The starting design is an 82-residue minibinder that rests its third and fourth helices against the disulfide-bond oxidoreductase YfcG from Pseudomonadota.

Target sequence: MITAYLWGTPNGFKVAIALEEMGLDYEIKWVNIGAGEQHEPDFLKVSPNGKIPAILDHGTGISLMESGAILQYLADKTGMFGGQSREDRWEVTQWLHWQMGGLGPMMGQVNHFRGLRDKVLYGETRYMNEAIRLFGVLDRQLDGRDFIAGDYSIADIAAVPWAGMAQIIGDELLTAHANVMAWIARNVARPATARAIALSPG

Starting design: MKKFDLKKFLEEFMGKITEEELEEYFEEKFEELGEEPDAFYDQMQEEGLPVMFQFFNDEEFREFAQKVFKVFKRVYKRFRRR

Modelled complex:
Amino acid sequence: MITAYLWGTPNGFKVAIALEEMGLDYEIKWVNIGAGEQHEPDFLKVSPNGKIPAILDHGTGISLMESGAILQYLADKTGMFGGQSREDRWEVTQWLHWQMGGLGPMMGQVNHFRGLRDKVLYGETRYMNEAIRLFGVLDRQLDGRDFIAGDYSIADIAAVPWAGMAQIIGDELLTAHANVMAWIARNVARPATARAIALSPG
Amino acid sequence: MKKFDLKKFLEEFMGKITEEELEEYFEEKFEELGEEPDAFYDQMQEEGLPVMFQFFNDEEFREFAQKVFKVFKRVYKRFRRR
Repeated sequence: MITAYLWGTPNGFKVAIALEEMGLDYEIKWVNIGAGEQHEPDFLKVSPNGKIPAILDHGTGISLMESGAILQYLADKTGMFGGQSREDRWEVTQWLHWQMGGLGPMMGQVNHFRGLRDKVLYGETRYMNEAIRLFGVLDRQLDGRDFIAGDYSIADIAAVPWAGMAQIIGDELLTAHANVMAWIARNVARPATARAIALSPG
Repeated sequence: MKKFDLKKFLEEFMGKITEEELEEYFEEKFEELGEEPDAFYDQMQEEGLPVMFQFFNDEEFREFAQKVFKVFKRVYKRFRRR
């Protein structure tokens, strides 16, 4: 049984989706980041970086922070969605790192700068240009593929919450990218993904 | 104070509200809540992602929701300028 420390953010959705897709037994402890609960000493024991998501696997005694590491851990635990061959595993792993180091952080910065009362044009432009580039990379990768690494994987689980954030941040990130649009549609049509997305702290 | 229910709003008003009416609606909501506009903005961001995903495959709903977010952010920025 796994305790998942989450909030209703794209990074939280990655873990919720993985738990549902892999059919794992879990409970959620909602960590309200709007109320500063991520700073509490008991949470910092499982997440030294002070951020959600985090997990505690009661069966192994392992706790983890970092959504990408959590996804890899769960894939290894279940044998699901991590790539079947060594080559497939590295294909999945490179795109997971692309999401963790690129798509997620850069979309987070776009959201931040677009939300500022006083515009910081350089920051807004810089991060938006990188987000545009990353969506182009994703769209090209999805040409001729249903999922990022071919078969459904933790790369898709990690990427879809952040790619879908474009609907809120600025839909211009999606308008030229039919493959990304179709890929999001395929992901959210999955029953387990739909169940995960419906989870709410209230 | 009553929380805004984004999903209920989208279901009720799709195909029934002009952009001008939508703008007026959000202007009234910011005034009615009597709270700093940042709290309402944060609520919309947190509720928005799951709602947008739940209805992603309904093209009309998705397009309406995207318009709602664009108008909401425009009104928010106007109130935030003070």

All structures and outcomes here are computed rather than measured, so real binding may differ.

On the binder's third helix, Leu49 lies against target Pro10, Phe13, Met165 and Ile168. Binder Phe53 and, in the following loop, Phe56 cover a largely nonpolar patch around target Ile184 and Val188. On the fourth helix, Lys70 forms a salt bridge with target Asp171. Each step makes replacements in the parent, the best binder so far.

Step 1. Phe55, in the third helix, has no steady contact with the target. What does Phe55 to Pro do?

Prediction: It is expected to hurt badly, and the binder can no longer be placed with confidence. Proline lacks the backbone NH that helical hydrogen bonding needs, so it probably distorts this end of the helix.

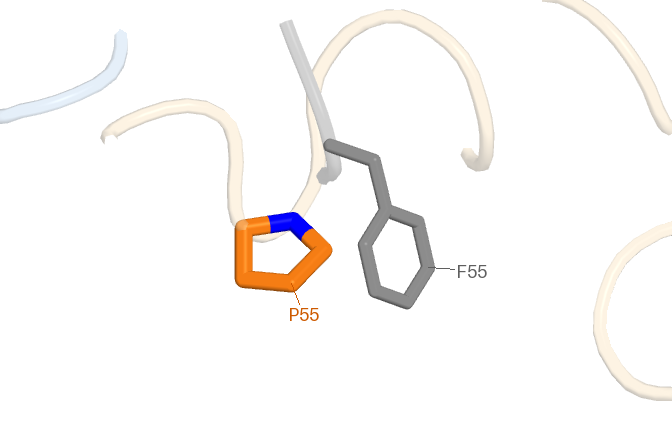
Phe55 to Pro, with the old side chain gray and the new one orange; target residues, blue in close-ups, are too distant to appear here. The close-ups each come from a single predicted structure, whose polar contacts are dashed; the discussion ignores those that don't recur across predictions.

Step 2. Gln45 in the third helix hydrogen-bonds to target Asn111, and Phe69 in the fourth touches target Ile168. What follows from Gln45 to Met with Phe69 to Trp?

Prediction: Binding is expected to stay about the same, and the parent is kept. Both new side chains, along with binder Met52, lean on target Ile168. The added nonpolar contact may offset the lost hydrogen bond.

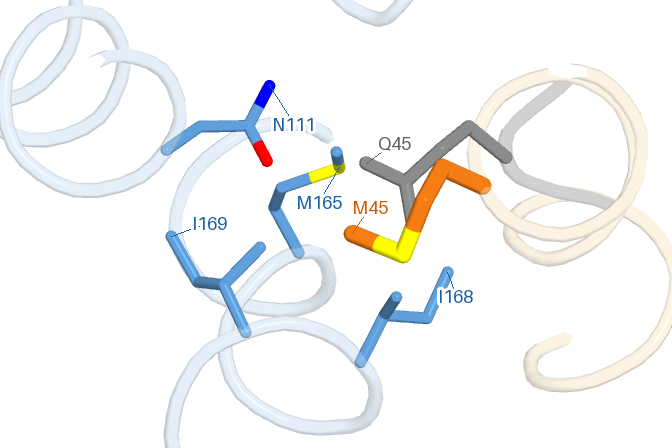
Gln45 to Met, with target Asn111, Met165, Ile168 and Ile169.

Step 3. Arg62, in the fourth helix, rests against target Met181. How does Arg62 to Phe fare?

Prediction: This replacement is predicted to diminish binding sharply. The ring lies against target Gln167 instead, and binder Gln66 and Lys70 lose their contacts with target Asp171. Losing that salt bridge may be part of the cost.

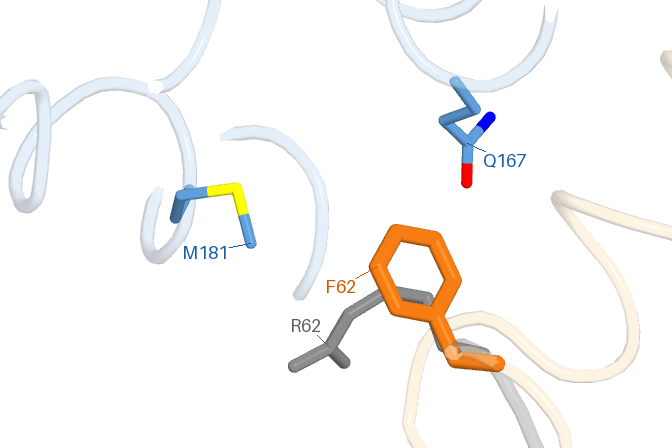
Arg62 to Phe, with target Gln167 and Met181.

Step 4. Phe53 contacts target Pro161, Gly164, Ile184, Val188 and Ile197, while Phe56 contacts target Gln167, Met181, Ile184, Ala185 and Val188. What comes of Phe53 to Val with Phe56 to Ser?

Prediction: This is expected to be a much weaker binder. The pose shifts, leaving Val53 on target Phe13, Pro161 and Ile197, and Ser56 by target Gly164 and Gln167. Neither covers target Ile184 or Val188, suggesting that the pair is too small for the patch.

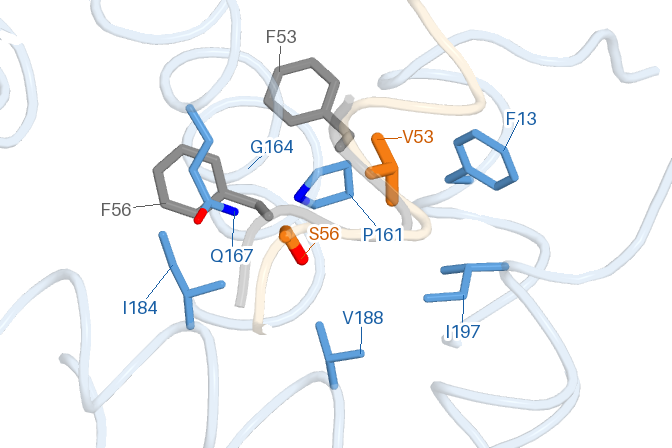
Phe53 to Val and Phe56 to Ser, with the old binder laid onto the new pose, near target Phe13, Pro161, Gln167 and Val188.

Step 5. Lys3, in a loop, has no steady target contact, while Phe53 sits on the nonpolar patch. What about Lys3 to Asp with Phe53 to Leu?

Prediction: The pair is predicted to boost binding, and this design becomes the parent. Leu53 touches target Val188 and Ile197, binder Met52 gains target Ile168, and binder Arg80 hydrogen-bonds to the backbone of target Leu116. Asp3 makes no steady contact. Leucine may fit more comfortably while staying nonpolar, but the effects of the two replacements cannot be separated.

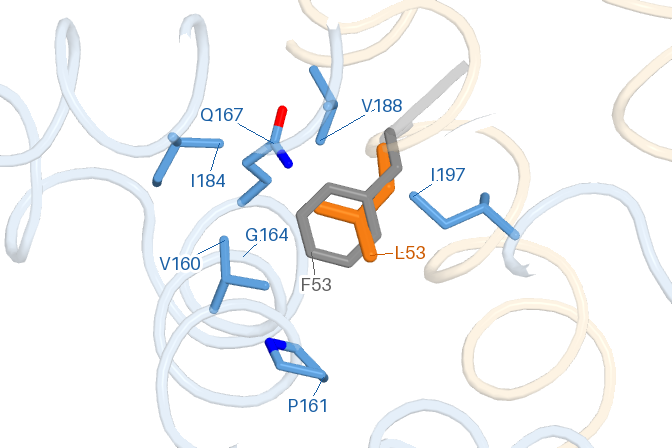
Phe53 to Leu, with target residues including Pro161, Ile184, Val188 and Ile197.

Step 6. In the third helix, Pro50 touches target Phe13, and Met52 touches target Gln167 and Ile168. What do Pro50 to Met and Met52 to Asn do?

Prediction: Together they are expected to hurt greatly. Met50 touches target Phe13 and Ser200. Asn52 hydrogen-bonds to the backbone of target Gly164 but leaves Ile168. That polar bond may be poor compensation for methionine's nonpolar contact, though either replacement could be responsible.

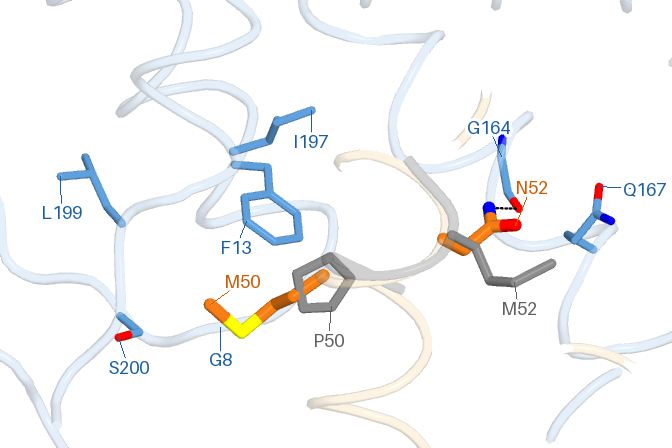
Pro50 to Met and Met52 to Asn, near target Phe13, Gly164, Gln167 and Ser200.

Step 7. Gln45 hydrogen-bonds to target Asn111, and loop residue Asn57 to the backbone of target Ala185. How do Gln45 to Asn and Asn57 to Asp fare?

Prediction: A far weaker binder is expected. The pose moves, with Asn45 grazing target Gly115, Asp57 meeting target Val188, and binder Leu49 leaving target Pro10 and Phe13. Asparagine is shorter than glutamine, and aspartate's side chain normally cannot donate a hydrogen bond, which may explain why both original bonds disappear.

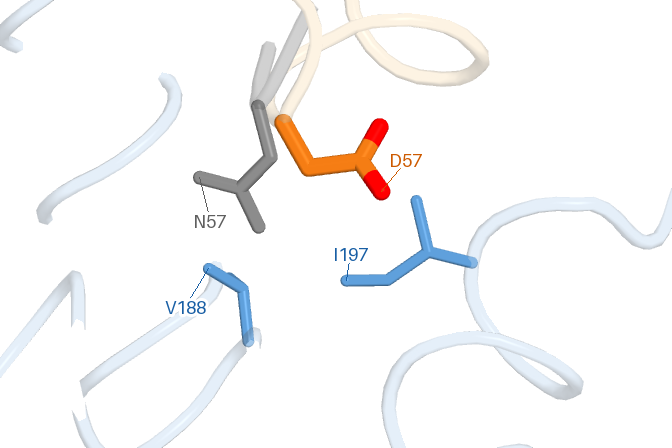
Asn57 to Asp, with the old binder laid onto the new pose, beside target Val188 and Ile197.

Step 8. Glu46, in the third helix, brushes target Trp7 and Gly8, and Arg62 now only skims target Gln167 and Met181. What follows from Glu46 to Ala with Arg62 to Lys?

Prediction: The pair is predicted to diminish binding. Both new side chains make only marginal contact, and binder Lys70 loses its salt bridge to target Asp171, a possible cause shared with step 3.

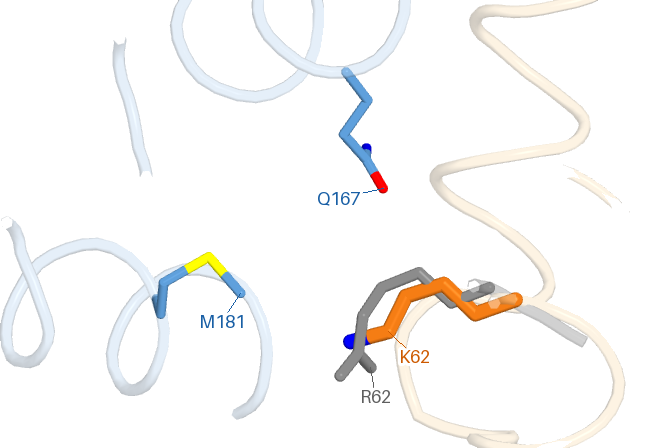
Arg62 to Lys, with target Gln167 and Met181.

Step 9. In the fourth helix, Arg62 lightly touches target Gln167 and Met181, and Tyr76 just reaches target Gly115. What about Arg62 to Ile with Tyr76 to Lys?

Prediction: These replacements are expected to hurt. Ile62 grazes target Gln167, Lys76 hydrogen-bonds to the backbone of target Gly115, and binder Leu49 gains target Gly164. The contacts do not explain the decline.

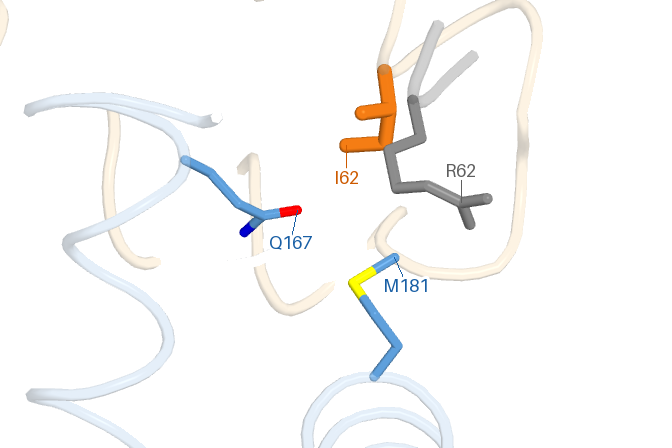
Arg62 to Ile, with target Gln167 and Met181.

Step 10. Pro50 lies against target Phe13. What does Pro50 to Lys do?

Prediction: This is expected to be a stronger binder, and it becomes the parent. Lys50 keeps target Phe13, extends along Ile197 and Ala198, and hydrogen-bonds to Ser200 and the Ala198 backbone. Binder Glu46 also settles against target Trp7. Lysine probably suits this spot because its long nonpolar stem ends in a hydrogen-bond donor, which proline and methionine lack.

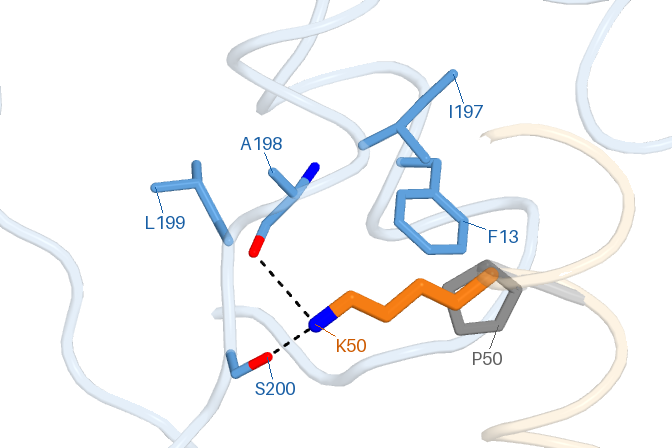
Pro50 to Lys, with target Phe13, Ile197, Ala198, Leu199 and Ser200.

Step 11. Leu53 touches target Val188 and Ile197, and Phe56 covers target Gln167, Met181, Ile184 and Ala185. What comes of Leu53 to Ile with Phe56 to Thr?

Prediction: They are predicted to diminish binding greatly. Ile53 keeps leucine's partners and adds target Gly164, while Thr56 hydrogen-bonds to target Gln167 but loses Met181. As in step 4, a small polar side chain may be a poor substitute for the ring at 56, although position 53 changes both times.

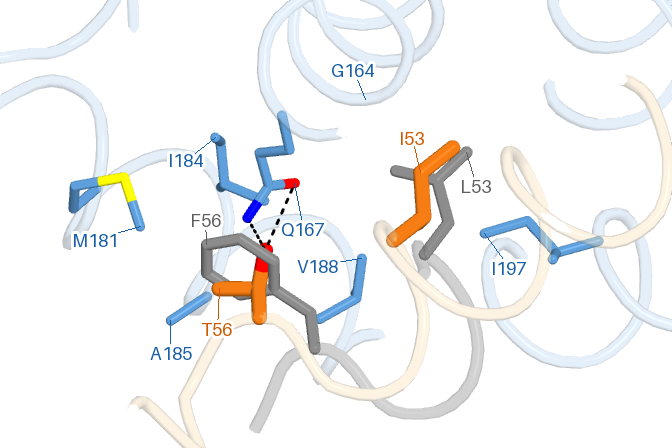
Leu53 to Ile and Phe56 to Thr, near target Gln167, Met181, Ile184 and Val188.

Step 12. Phe55 still has no steady target contact. How does Phe55 to Pro fare in the current parent?

Prediction: It is expected to hurt. Pro55 reaches target Val188, but binder Phe56 loses target Gln167 and binder Glu46 loses target Trp7. Strain in the helix may be displacing other interface residues.

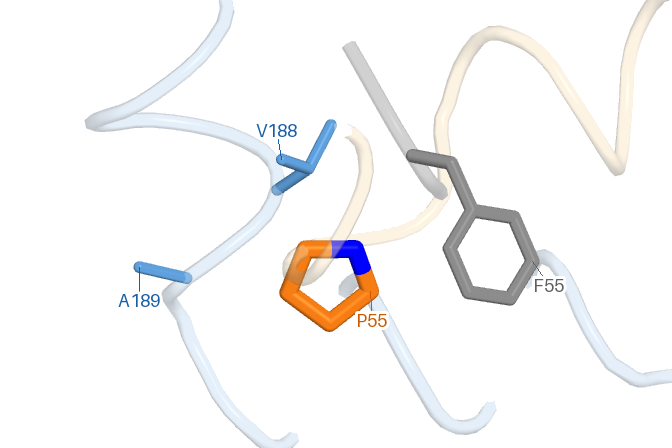
Phe55 to Pro, with the old binder laid onto the new pose, beside target Val188 and Ala189.

Step 13. Lys73, in the fourth helix, touches target Ile168 and hydrogen-bonds to its backbone, while the terminal Arg82 brushes target Arg117. What do Lys73 to Tyr and Arg82 to Lys do?

Prediction: Little change in binding is expected, so the parent stays. Tyr73 makes similar contacts with target Arg114 instead, and Lys82 forms a hydrogen bond between its backbone and that of target Arg117. This looks like an even trade.

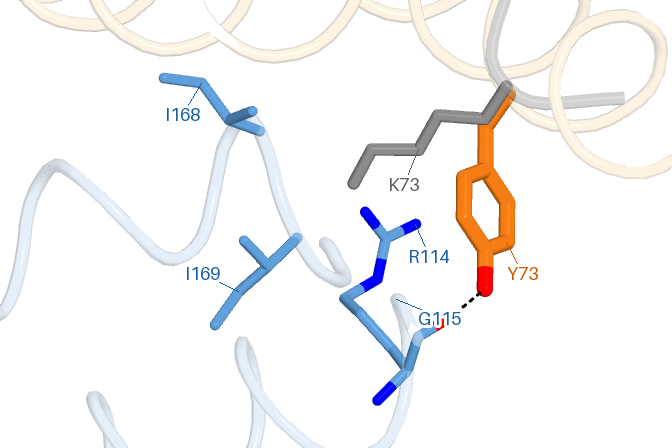
Lys73 to Tyr, with target Arg114, Gly115, Ile168 and Ile169.

Step 14. Phe55 lacks a steady target partner, and Lys77, in the fourth helix, grazes target Arg114. What follows from Phe55 to Pro with Lys77 to Gln?

Prediction: This is expected to be a weaker binder. Gln77 hydrogen-bonds to the backbone of target Arg114 and Pro55 meets target Val188, but binder Phe56 loses target Gln167 and Met181. Given step 12, proline is the likely cause.

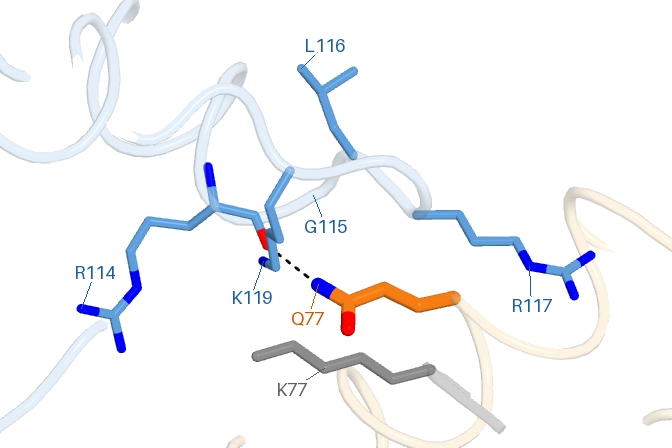
Lys77 to Gln, near target Arg114, Arg117 and Lys119.

Step 15. Leu53 rests on target Val188 and Ile197. What about Leu53 to Trp?

Prediction: It is predicted to diminish binding severely. Trp53 adds target Val160, Pro161 and Gly164, but binder Lys50 loses target Ile197 and its hydrogen bonds to Ala198 and Ser200. The bulky ring probably props the helix away from those residues.

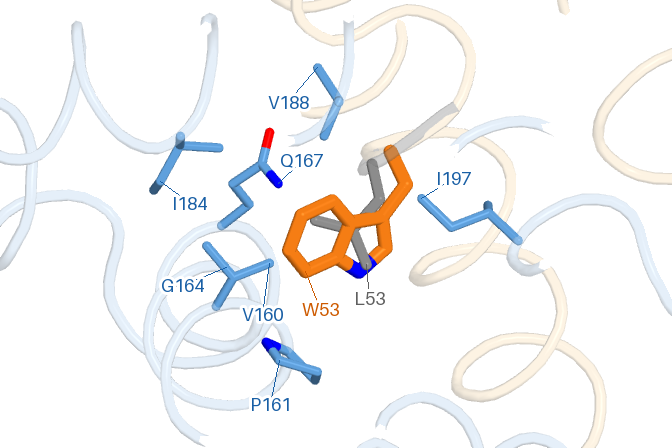
Leu53 to Trp, near target Val160, Pro161, Gly164, Val188 and Ile197.

Step 16. Glu24, in the second helix, makes no steady target contact. What does Glu24 to Lys do?

Prediction: It is expected to make little difference, and the parent is kept. Lys24 also finds no steady partner, so the reversed charge presumably lies too far away to matter.

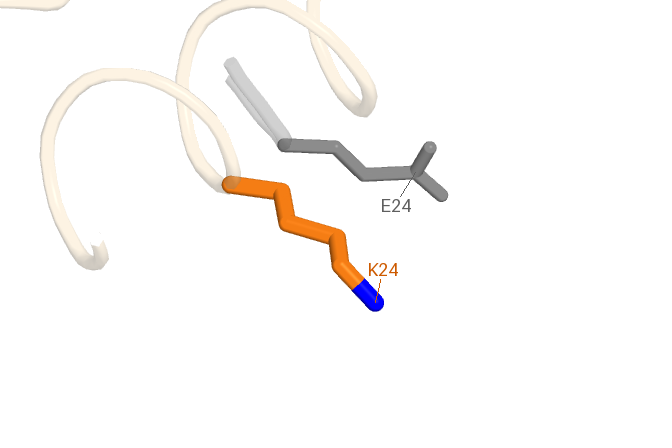
Glu24 to Lys, with no target residue near enough to draw.

Step 17. Lys73 touches and hydrogen-bonds to target Ile168, and Lys77 skims target Arg114. How do Lys73 to Arg and Lys77 to Gln fare?

Prediction: Binding is predicted to be roughly unchanged, and the parent stays. Arg73 keeps the bond to the backbone of target Ile168 but nears the positive target Arg114, whose backbone hydrogen-bonds to binder Gln77. The repulsion and the new bond may cancel.

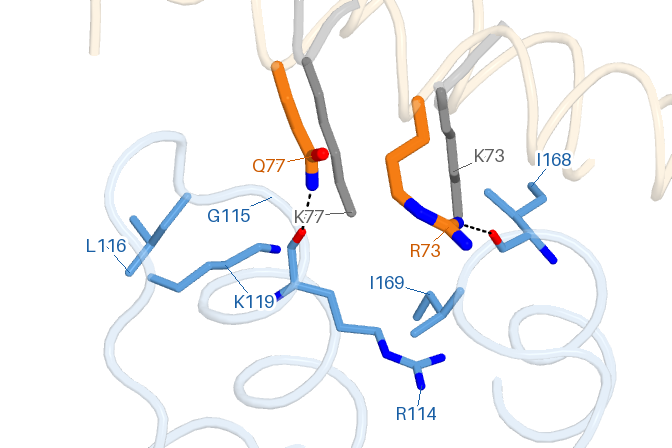
Lys73 to Arg and Lys77 to Gln, near target Arg114, Lys119 and Ile168.

The best design overall comes from step 10 and carries Lys3 to Asp, Pro50 to Lys and Phe53 to Leu. It is expected to be a much stronger binder than the starting design, and its interface is modelled with confidence.

Final design: MKDFDLKKFLEEFMGKITEEELEEYFEEKFEELGEEPDAFYDQMQEEGLKVMLQFFNDEEFREFAQKVFKVFKRVYKRFRRR

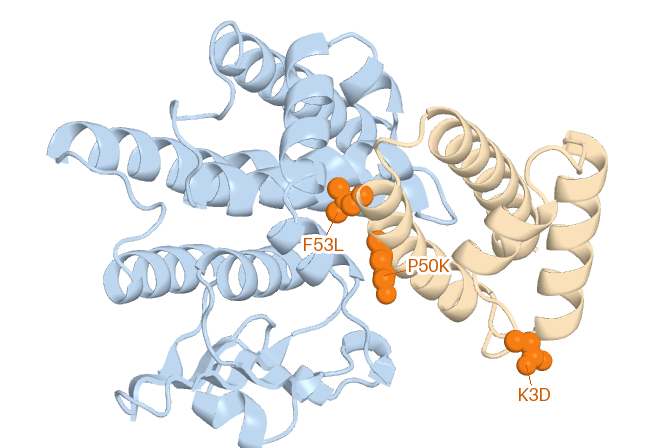
The whole final complex, with the target pale blue, the binder pale orange and the side chains that differ from the start as orange spheres.

Against YfcG, the predictions favor an interface carried by the binder's third helix and the loop after it. Its core is nonpolar: Leu49 on target Pro10, Phe13 and Met165, Met52 on target Ile168, a medium-sized Leu53 on target Val188 and Ile197, and the Phe56 ring over target Met181 and Ile184. Position 50 does best with lysine, long enough to cross target Phe13 and donate hydrogen bonds to Ala198 and Ser200. Around this core, the favored design keeps polar links from Gln45, Glu46, Asn57 and Lys70 to target Asn111, Trp7, Ala185 and Asp171, respectively. Binder positions 24 and 73 appear more tolerant.

The predictions disfavor proline at 55, tryptophan at 53 and phenylalanine at 62. On the less direct evidence of paired replacements, they also favor keeping arginine at 62 and avoiding small polar side chains at 52 and 56, even where these offer a new hydrogen bond.